Reshaping an antibody Fv against a Limnobaculum DUF2635 protein

The starting design was an antibody Fv, made of heavy chain (HC) and light chain (LC) variable domains, set against a DUF2635 domain-containing protein from Limnobaculum. Every structure here was modeled, and every binding outcome was predicted from those models rather than measured.

Target sequence: MTTLLVKARAGLKIPLEHNPKKYITTEPVPVESSAYYRRAVKDGDLVLCQPESTKTVNEPVPGEPTHEESTPTVNRGKAK

Starting design: VH: EVQLQESGAELMKPGASVKISCKATGYNLLYHILEWIKQRPGHSLEWIGEILDLYNLKYYNEKVKGKVTFTADASSNTAYMQLSSLTSEDSAVYYCARFDRNGDYWGQGTTLTVSS VL: DIELTQSPATLSVTPGDSVSLSCRASQSVGGYLHWYQQKSHESPRLLIKYKGGRMSGIPSRFSGSGSGTDFTLSINSVETEDFGVYFCQQDYSLQTTFGGGTKLDIK

Structure prediction before any mutation:
């Protein structure tokens, strides 16, 4: 099962699938690519982060309107 | 203003291969799941699969394994679906689609006709 | 795969009639059941997400209900722009599936 690195969209916290008392928030968390997490990514509630080995990726296409998602790295403050 | 623009209609012979494109504007395709959906005339929608290009992940409907290949080109912000060994059962409209919190975005559909 | 069975296959109505479209799942899909509208020569459009969540811009005459395996799309007082095909969809499982569709025709 492939592992995705995700964080919550700004202002949200998303329960872990198998431990609903814990939440994904601002720090990237490795999760399996289950239906639960894929739905959250498709809904925009979880934002995909770059895998550590590929931390420099294409910039987001202009026109994304929000302060969330499309940030490309596990180390957000060190991107670029 | 997310938009998905698909390539034009294709008329193909059995046994050939075809590659359908889906160009995204208004967002970066790399960071979002893109869906591919088939609709034969008079039939329902069929999920073909999805691509998550950031992770080089491709999820296929089990019924189309070996028939369909997803690729993407980040520099042109374009996704591709290739169908191989075409038969008349592949004649359909093919959609690319993206979903988010506030709605859905669909390509206009690519009509593929496979005839002898 | 989770099968979605829609009924009736075709429904002929006069504008102003109220209708209900059924979608039955072969196993529980929780709340992960969605409704689409497709008009002739157009791409599908999401109407209702998560069984009853009407999307922005969708008229209030559309509503969804149901639970577990049995779901209903209701249209109160059908308007002429409502004719087309309606599909249910589940994404509870990794293998997403659609129902067979209900065609809403003018009588």
């Amino acid at each position: 099962m492939t592992t995705l690195l995700v964080k919550a969209r700004a202002g949200l916290k998303i329960p872990l699938e198998h431990n609903p008392k814990k939440y994904i928030t601002t720090e990237p968390v490795p999760v399996e690519s289950s239906a639960y997490y894929r739905r959250a990514v498709k809904d925009g509630d979880l934002v995909l982060c770059q895998p550590e080995s590929t931390k420099t990726v294409n910039e987001p296409v202009p026109g994304e309107p929000t302060h969330e998602e499309s940030t490309p790295t596990v180390n957000r403050g060190k991107a670029k | 203003e997310v938009q998905l623009q698909e390539s034009g209609a294709e008329l193909m012979k059995p046994g050939a291969s075809v590659k359908i494109s889906c160009k995204a504007t208004g967002y970066n395709l790399l960071y979002h799941i893109l869906e591919w959906i088939k609709q034969r005339p008079g039939h329902s929608l069929e999920w073909i699969g999805e691509i998550l290009d950031l992770y080089n992940l491709k999820y296929y409907n089990e019924k189309v394994k070996g028939k369909v290949t997803f690729t993407a080109d980040a520099s042109s912000n374009t996704a591709y679906m290739q169908l191989s060994s075409l038969t008349s059962e592949d004649s359909a409209v093919y959609y690319c689609a993206r979903f988010d919190r506030n709605g859905d975005y669909w390509g206009q559909g690519t009509t593929l006709t496979v005839s002898s | 795969d989770i099968e979605l069975t829609q009924s009736p296959a075709t429904l002929s109505v006069t504008p102003g009639d109220s209708v209900s479209l059924s979608c039955r799942a072969s196993q529980s899909v929780g709340g992960y059941l969605h409704w689409y509208q497709q008009k002739s020569h157009e791409s599908p459009r999401l109407l209702i997400k998560y069984k009853g969540g009407r999307m922005s811009g969708i008229p209030s005459r559309f509503s969804g209900s149901g639970s577990g395996t049995d779901f209903t799309l209701s249209i109160n007082s059908v308007e002429t722009e409502d004719f087309g095909v309606y599909f249910c969809q589940q994404d509870y499982s990794l293998q997403t599936t659609f129902g067979g569709g209900t065609k809403l025709d003018i009588k």

Numbering runs sequentially along each chain, not by an antibody scheme. Binder residues are marked HC or LC, and unmarked residues belong to the target.

The Fv sat across a charged helical stretch of the target. HC Glu35 and HC Glu50 formed salt bridges with Lys42, and the latter also paired with Arg38. LC Tyr32, LC Asp91 and LC Tyr92 gathered around Arg39, while LC Lys49, LC Tyr50 and the backbone of HC Arg101 met Asp43. Beside the helix, CDR-H2 laid HC Leu52, HC Leu54 and HC Tyr55 over a largely nonpolar patch that included Leu4, Leu48 and Pro51. Each step below was made from the best design so far, called the parent, and compared with it.

1. After HC L30F and L54K and LC Y32F and Y92F, the binder showed a large loss in predicted affinity, and the parent was kept. In the parent, HC Leu54 lay against Gln50 and Pro51, LC Tyr32 and LC Tyr92 hydrogen-bonded to Arg39, and HC Leu30 had no lasting contact. The substitutions put a charge in place of a nonpolar contact and removed two hydroxyls. The variant could not be placed reliably on the target, however, so its contacts offered no explanation.

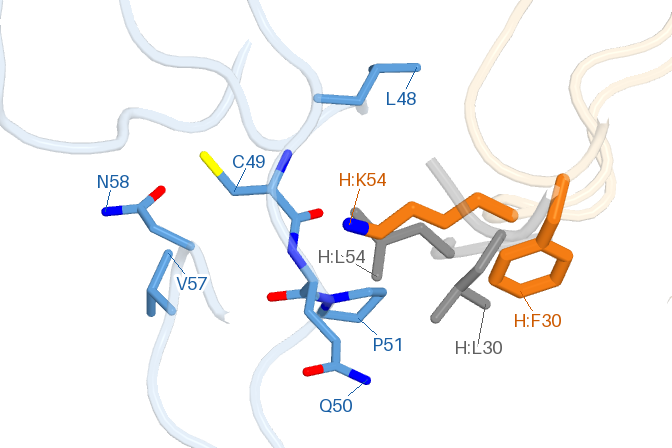
HC L54K and L30F near target Leu48, Cys49, Gln50 and Pro51, with old side chains in gray, new ones in orange and target residues in blue. The close-ups each come from a single predicted structure, whose polar contacts are dashed; the text follows the consensus of the predictions, so the two can differ.

2. With HC Y55F and D100G and LC Y32A and Y92F in place, the target was predicted to be engaged about as well as by the parent, which stayed. HC Phe55 still covered the nonpolar patch but, lacking a hydroxyl, lost the hydrogen bonds to the backbone of Leu5 and Cys49. LC Ala32 touched Arg39 without bonding to it, while LC Phe92 kept its backbone bond. As the pose shifted, LC Leu94 left Arg38, but Lys42 gained a backbone hydrogen bond with HC Gly100 and a salt bridge with LC Asp91. Gains and losses may have canceled.

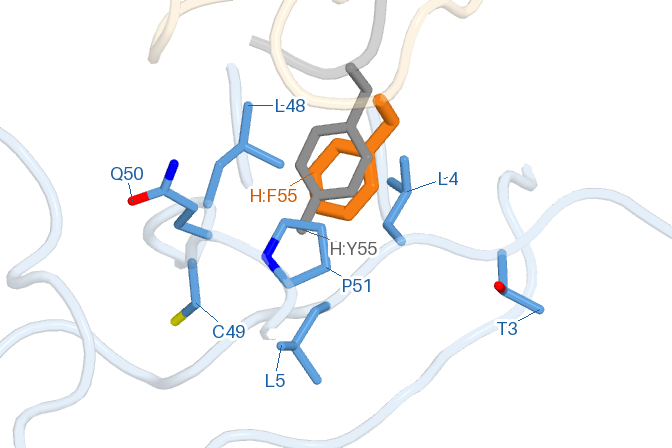
HC Y55F among target Leu4, Leu5, Leu48, Cys49 and Pro51.

3. Against the parent, the variant with HC Y31S, L52Y and R101N and LC D91R lost heavily on predicted affinity and was dropped. HC Leu52 had rested on Leu48, which HC Tyr31 only grazed. HC Arg101 had bonded to the backbone of Asp43 while sitting near the like-charged Arg9, and LC Asp91 had held Arg39. No dependable pose emerged, and the loss could not be assigned to any one substitution.

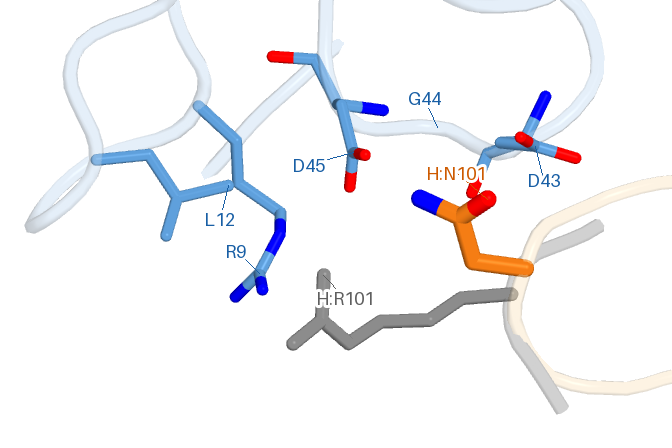
HC R101N, overlaid on the parent's pose, near target Arg9, Asp43 and Asp45.

4. HC D100G alone produced tighter predicted binding than the parent and was carried forward. This CDR-H3 position only brushed Lys42 and Asp43, both before and after. The pose shifted and HC Arg101 lost its backbone-to-backbone bond with Asp43, so the contacts did not explain the gain. Glycine may have let the loop settle more comfortably, or it may have helped to remove a negative charge near Asp43.

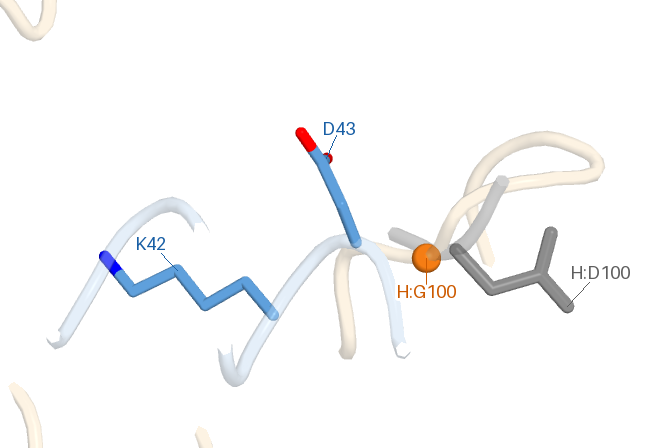
HC D100G beside target Lys42 and Asp43.

5. After HC Y55F and LC G31N, Y32A and Y92F, predicted affinity fell below the parent's, and the set was discarded. HC Phe55 again gave up the bonds to Leu5 and Cys49, and LC Ala32 the bond to Arg39. LC Phe92 kept its backbone contact, and LC Asn31 just reached Lys80. Apart from LC G31N, this was the sequence from step 2, which suggests that HC D100G had there been masking a cost among the three tyrosine substitutions.

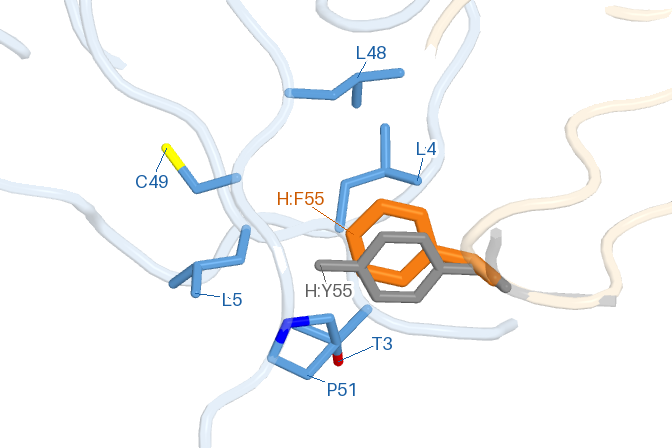
HC Y55F near target Leu4, Leu5, Leu48 and Cys49, with the parent overlaid on the new pose.

6. With HC L54I in place, the target was predicted to be engaged less well than by the parent, so leucine stayed. Isoleucine met the same Gln50 and Pro51, and the shifted pose even brought HC Tyr31 onto Pro62 and LC Tyr32 onto Ala79. These contacts did not account for the loss. Isoleucine branches closer to the backbone, which may have suited this part of CDR-H2 less.

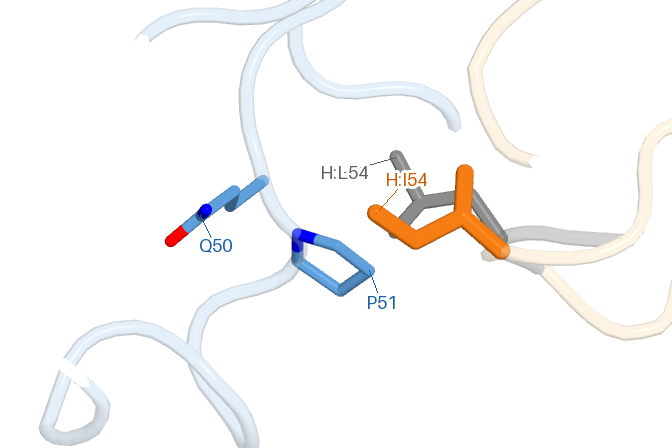
HC L54I beside target Gln50 and Pro51, with the parent overlaid on the new pose.

7. Against the parent, the LC K49W variant lost on predicted affinity and was set aside. The framework lysine had formed a salt bridge with Asp43. Tryptophan hydrogen-bonded to that residue and leaned on Lys42, and LC Lys51 moved against Asp43. Meanwhile LC Tyr50 lost its hold on Asp43, and HC Tyr55 came off Leu48. The bulky ring probably disturbed more than it supplied.

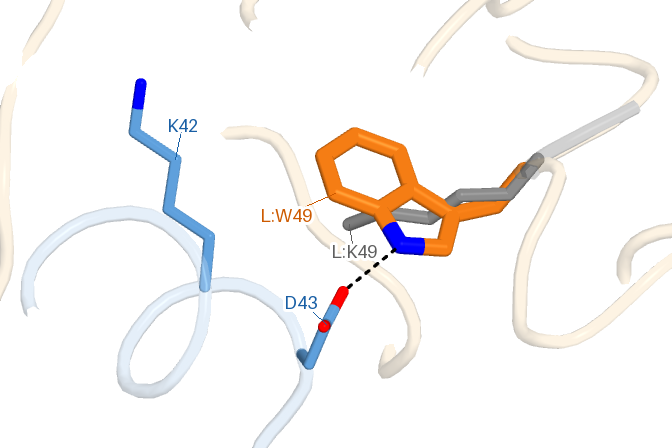
LC K49W beside target Lys42 and Asp43, with the parent overlaid on the new pose.

8. HC L34S together with LC G31N, Y32F and G53N produced tighter predicted binding, and all four passed into the new parent. Only LC Phe32, in CDR-L1, touched the target steadily. It gave up the tyrosine's hydrogen bond to Arg39 but lay against both Arg39 and Lys78, whose long side chains suit an aromatic face. The other three may have acted through loop shape, since the pose shifted, but none of the four was tested alone.

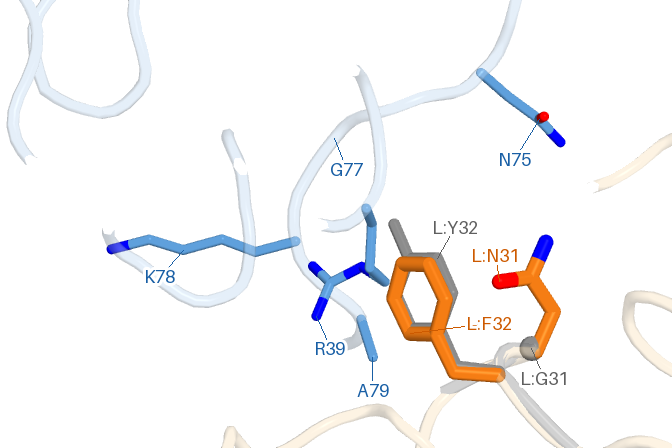
LC Y32F and G31N near target Arg39, Lys78 and Ala79, with the previous parent overlaid on the new pose.

9. After HC I33S, E35Y and Y55H and LC D91G, the binder showed a steep drop in predicted affinity, and the parent stood. All four positions had been in contact: HC Ile33 with Arg38 and Lys42, HC Glu35 with Lys42 through a salt bridge, HC Tyr55 with the nonpolar patch, and LC Asp91 with Arg39. The variant's placement was too uncertain to read. Altering so many supports at once was plausibly too much.

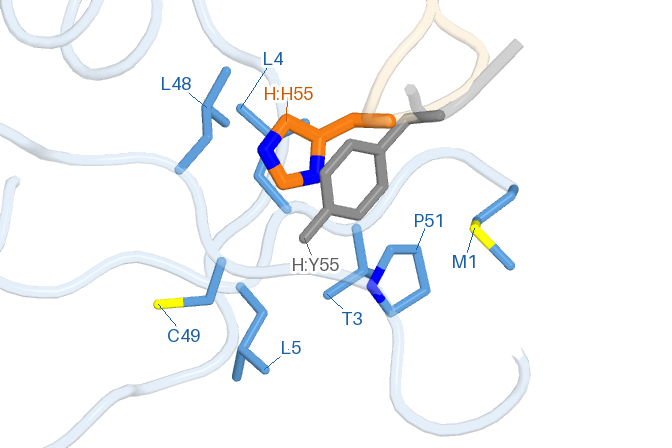
HC Y55H, overlaid on the parent's pose, among target Leu4, Leu5, Leu48 and Cys49.

10. With HC L52I in place, modeled binding was about as good as the parent's, and the substitution was not adopted. The side chain moved from Leu48 to Leu4, exchanging one nonpolar partner for another. HC Ile33 picked up Val41 while HC Tyr55 lost Leu48, apparently an even trade.

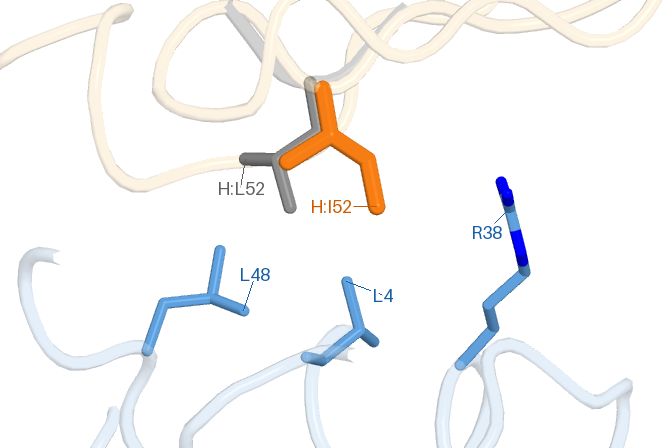
HC L52I near target Leu4, Arg38 and Leu48, with the parent overlaid on the new pose.

11. Against the parent, the variant with HC L54A and LC Y50Q, S93N and L94F lost on predicted affinity and was not kept. HC Ala54 only skimmed Pro51, and LC Gln50 abandoned the tyrosine's contacts with Asp43. LC Asn93 stayed at the margin near Ala35, LC Phe94 traded Ala35 for Arg38, and HC Tyr31 lost a hydrogen bond to the target's Gln50. The two smaller side chains were plausible causes, though neither was isolated.

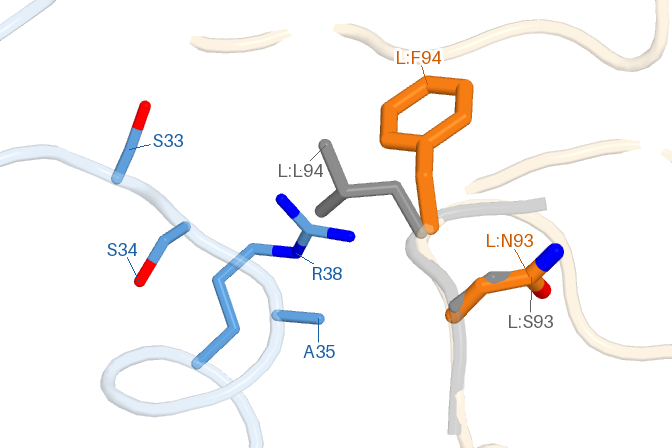
LC L94F and S93N near target Ser33, Ser34, Ala35 and Arg38.

12. HC L52K produced far looser predicted binding than the parent and was rejected. Like isoleucine in step 10, lysine moved from Leu48 to Leu4, and HC Ile33 gained Val41. This time HC Ile33 also lost Arg38. Because isoleucine had been tolerated, charge was the likely problem: lysine is costly to pull out of water into a nonpolar site, especially with the positive Arg38 nearby.

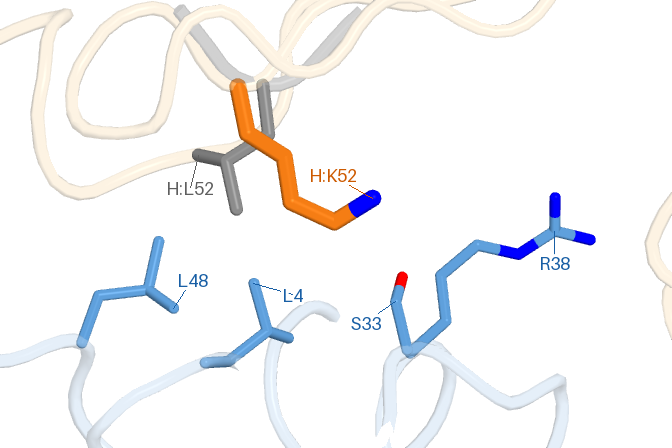
HC L52K among target Leu4, Ser33, Arg38 and Leu48.

13. After LC D91R, the binder showed a loss in predicted affinity, and aspartate was retained. The new CDR-L3 arginine left Arg39 and formed a salt bridge with Asp43. The shifted pose added some contacts, including HC Phe99 against Lys42, but broke the salt bridge from HC Glu35 to Lys42. It also parted HC Tyr31 from Gln50 and HC Ile33 from Arg38. The new charge pair apparently did not repay those losses.

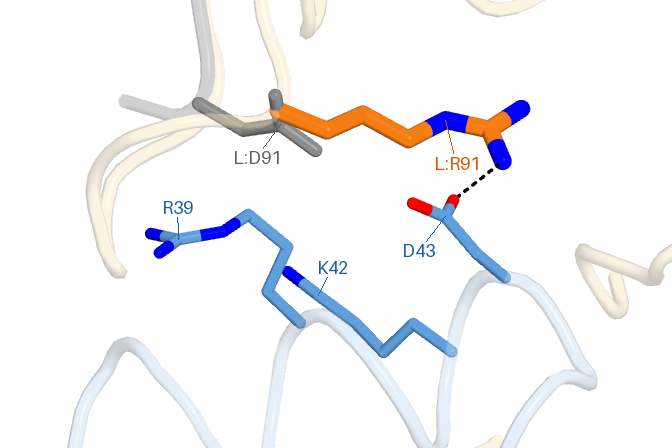
LC D91R beside target Arg39, Lys42 and Asp43.

14. With HC N28D, Y55L and L57F and LC S93D in place, the target was predicted to be engaged far worse than by the parent, which remained. HC Leu55 kept Leu4 and Pro51 but lost Thr3, Leu48 and the bonds to the target backbone. HC Asp28 let go of Pro62 and Gly63, HC Phe57 moved from Ser33 to Thr2 and Arg38, and LC Asp93 stayed peripheral. HC Leu54 also slipped off Pro51, and HC Tyr31 lost its bond to Gln50. A weaker hold around the nonpolar patch probably contributed, though the four effects could not be separated.

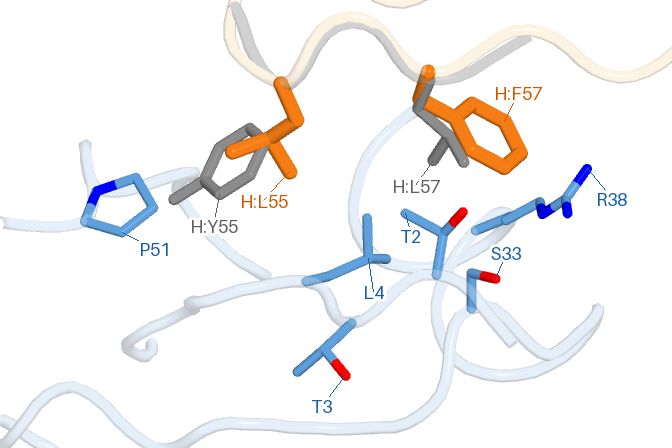
HC Y55L and L57F near target Thr2, Leu4, Arg38 and Pro51, with the parent overlaid on the new pose.

15. Against the parent, the HC L52R variant lost by a wide margin on predicted affinity and was discarded. Arginine left Leu48 and hydrogen-bonded to Ser33, placing its charge against the like charge of Arg38. That target residue gained a bond to the backbone of LC Leu94 but lost contact with HC Ile33. As with lysine, a positive side chain seemed ill suited to this site.

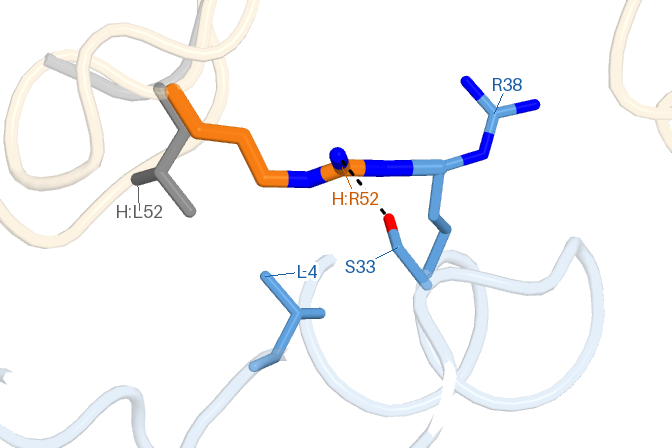
HC L52R near target Leu4, Ser33 and Arg38, with the parent overlaid on the new pose.

The best design overall came from step 8 and carried HC L34S and D100G with LC G31N, Y32F and G53N. It was predicted to bind better than the start, and its interface was modeled with confidence.

Final design: VH: EVQLQESGAELMKPGASVKISCKATGYNLLYHISEWIKQRPGHSLEWIGEILDLYNLKYYNEKVKGKVTFTADASSNTAYMQLSSLTSEDSAVYYCARFGRNGDYWGQGTTLTVSS VL: DIELTQSPATLSVTPGDSVSLSCRASQSVGNFLHWYQQKSHESPRLLIKYKGNRMSGIPSRFSGSGSGTDFTLSINSVETEDFGVYFCQQDYSLQTTFGGGTKLDIK

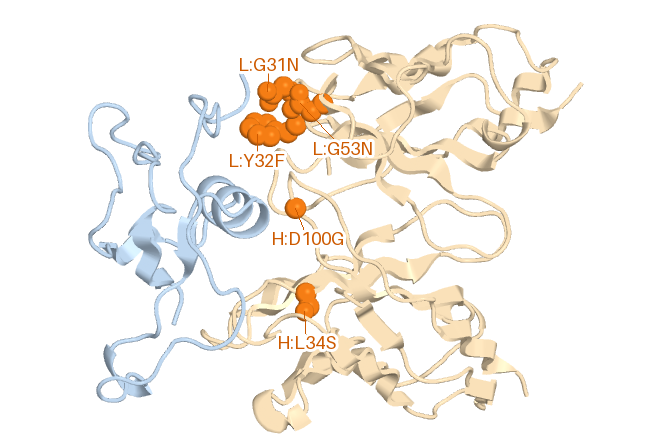
The final complex, with the target in pale blue, the binder in pale orange and the side chains that differ from the start as orange spheres.

The predictions favor a binder that meets the target's helix with acidic side chains, HC Glu35 for Lys42 and HC Glu50 for both Arg38 and Lys42, with HC Ile33 lying alongside. They favor an aromatic ring at LC 32 and aspartate at LC 91 around Arg39, and they retain LC Tyr50 at Asp43. Over the nonpolar patch, they favor leucine or isoleucine at HC 52 and leucine at HC 54. Tyrosine at HC 55 supplies both a ring and hydrogen bonds to the target backbone, although it was never changed alone. At the edge of the interface, glycine is preferred to aspartate at HC 100.

The predictions argue against positive charge at HC 52, arginine at LC 91, tryptophan at LC 49, and replacing several central contacts at once. The favored changes left the helix's acidic partners and CDR-H2 intact, and mostly fell at positions with little direct contact with the target.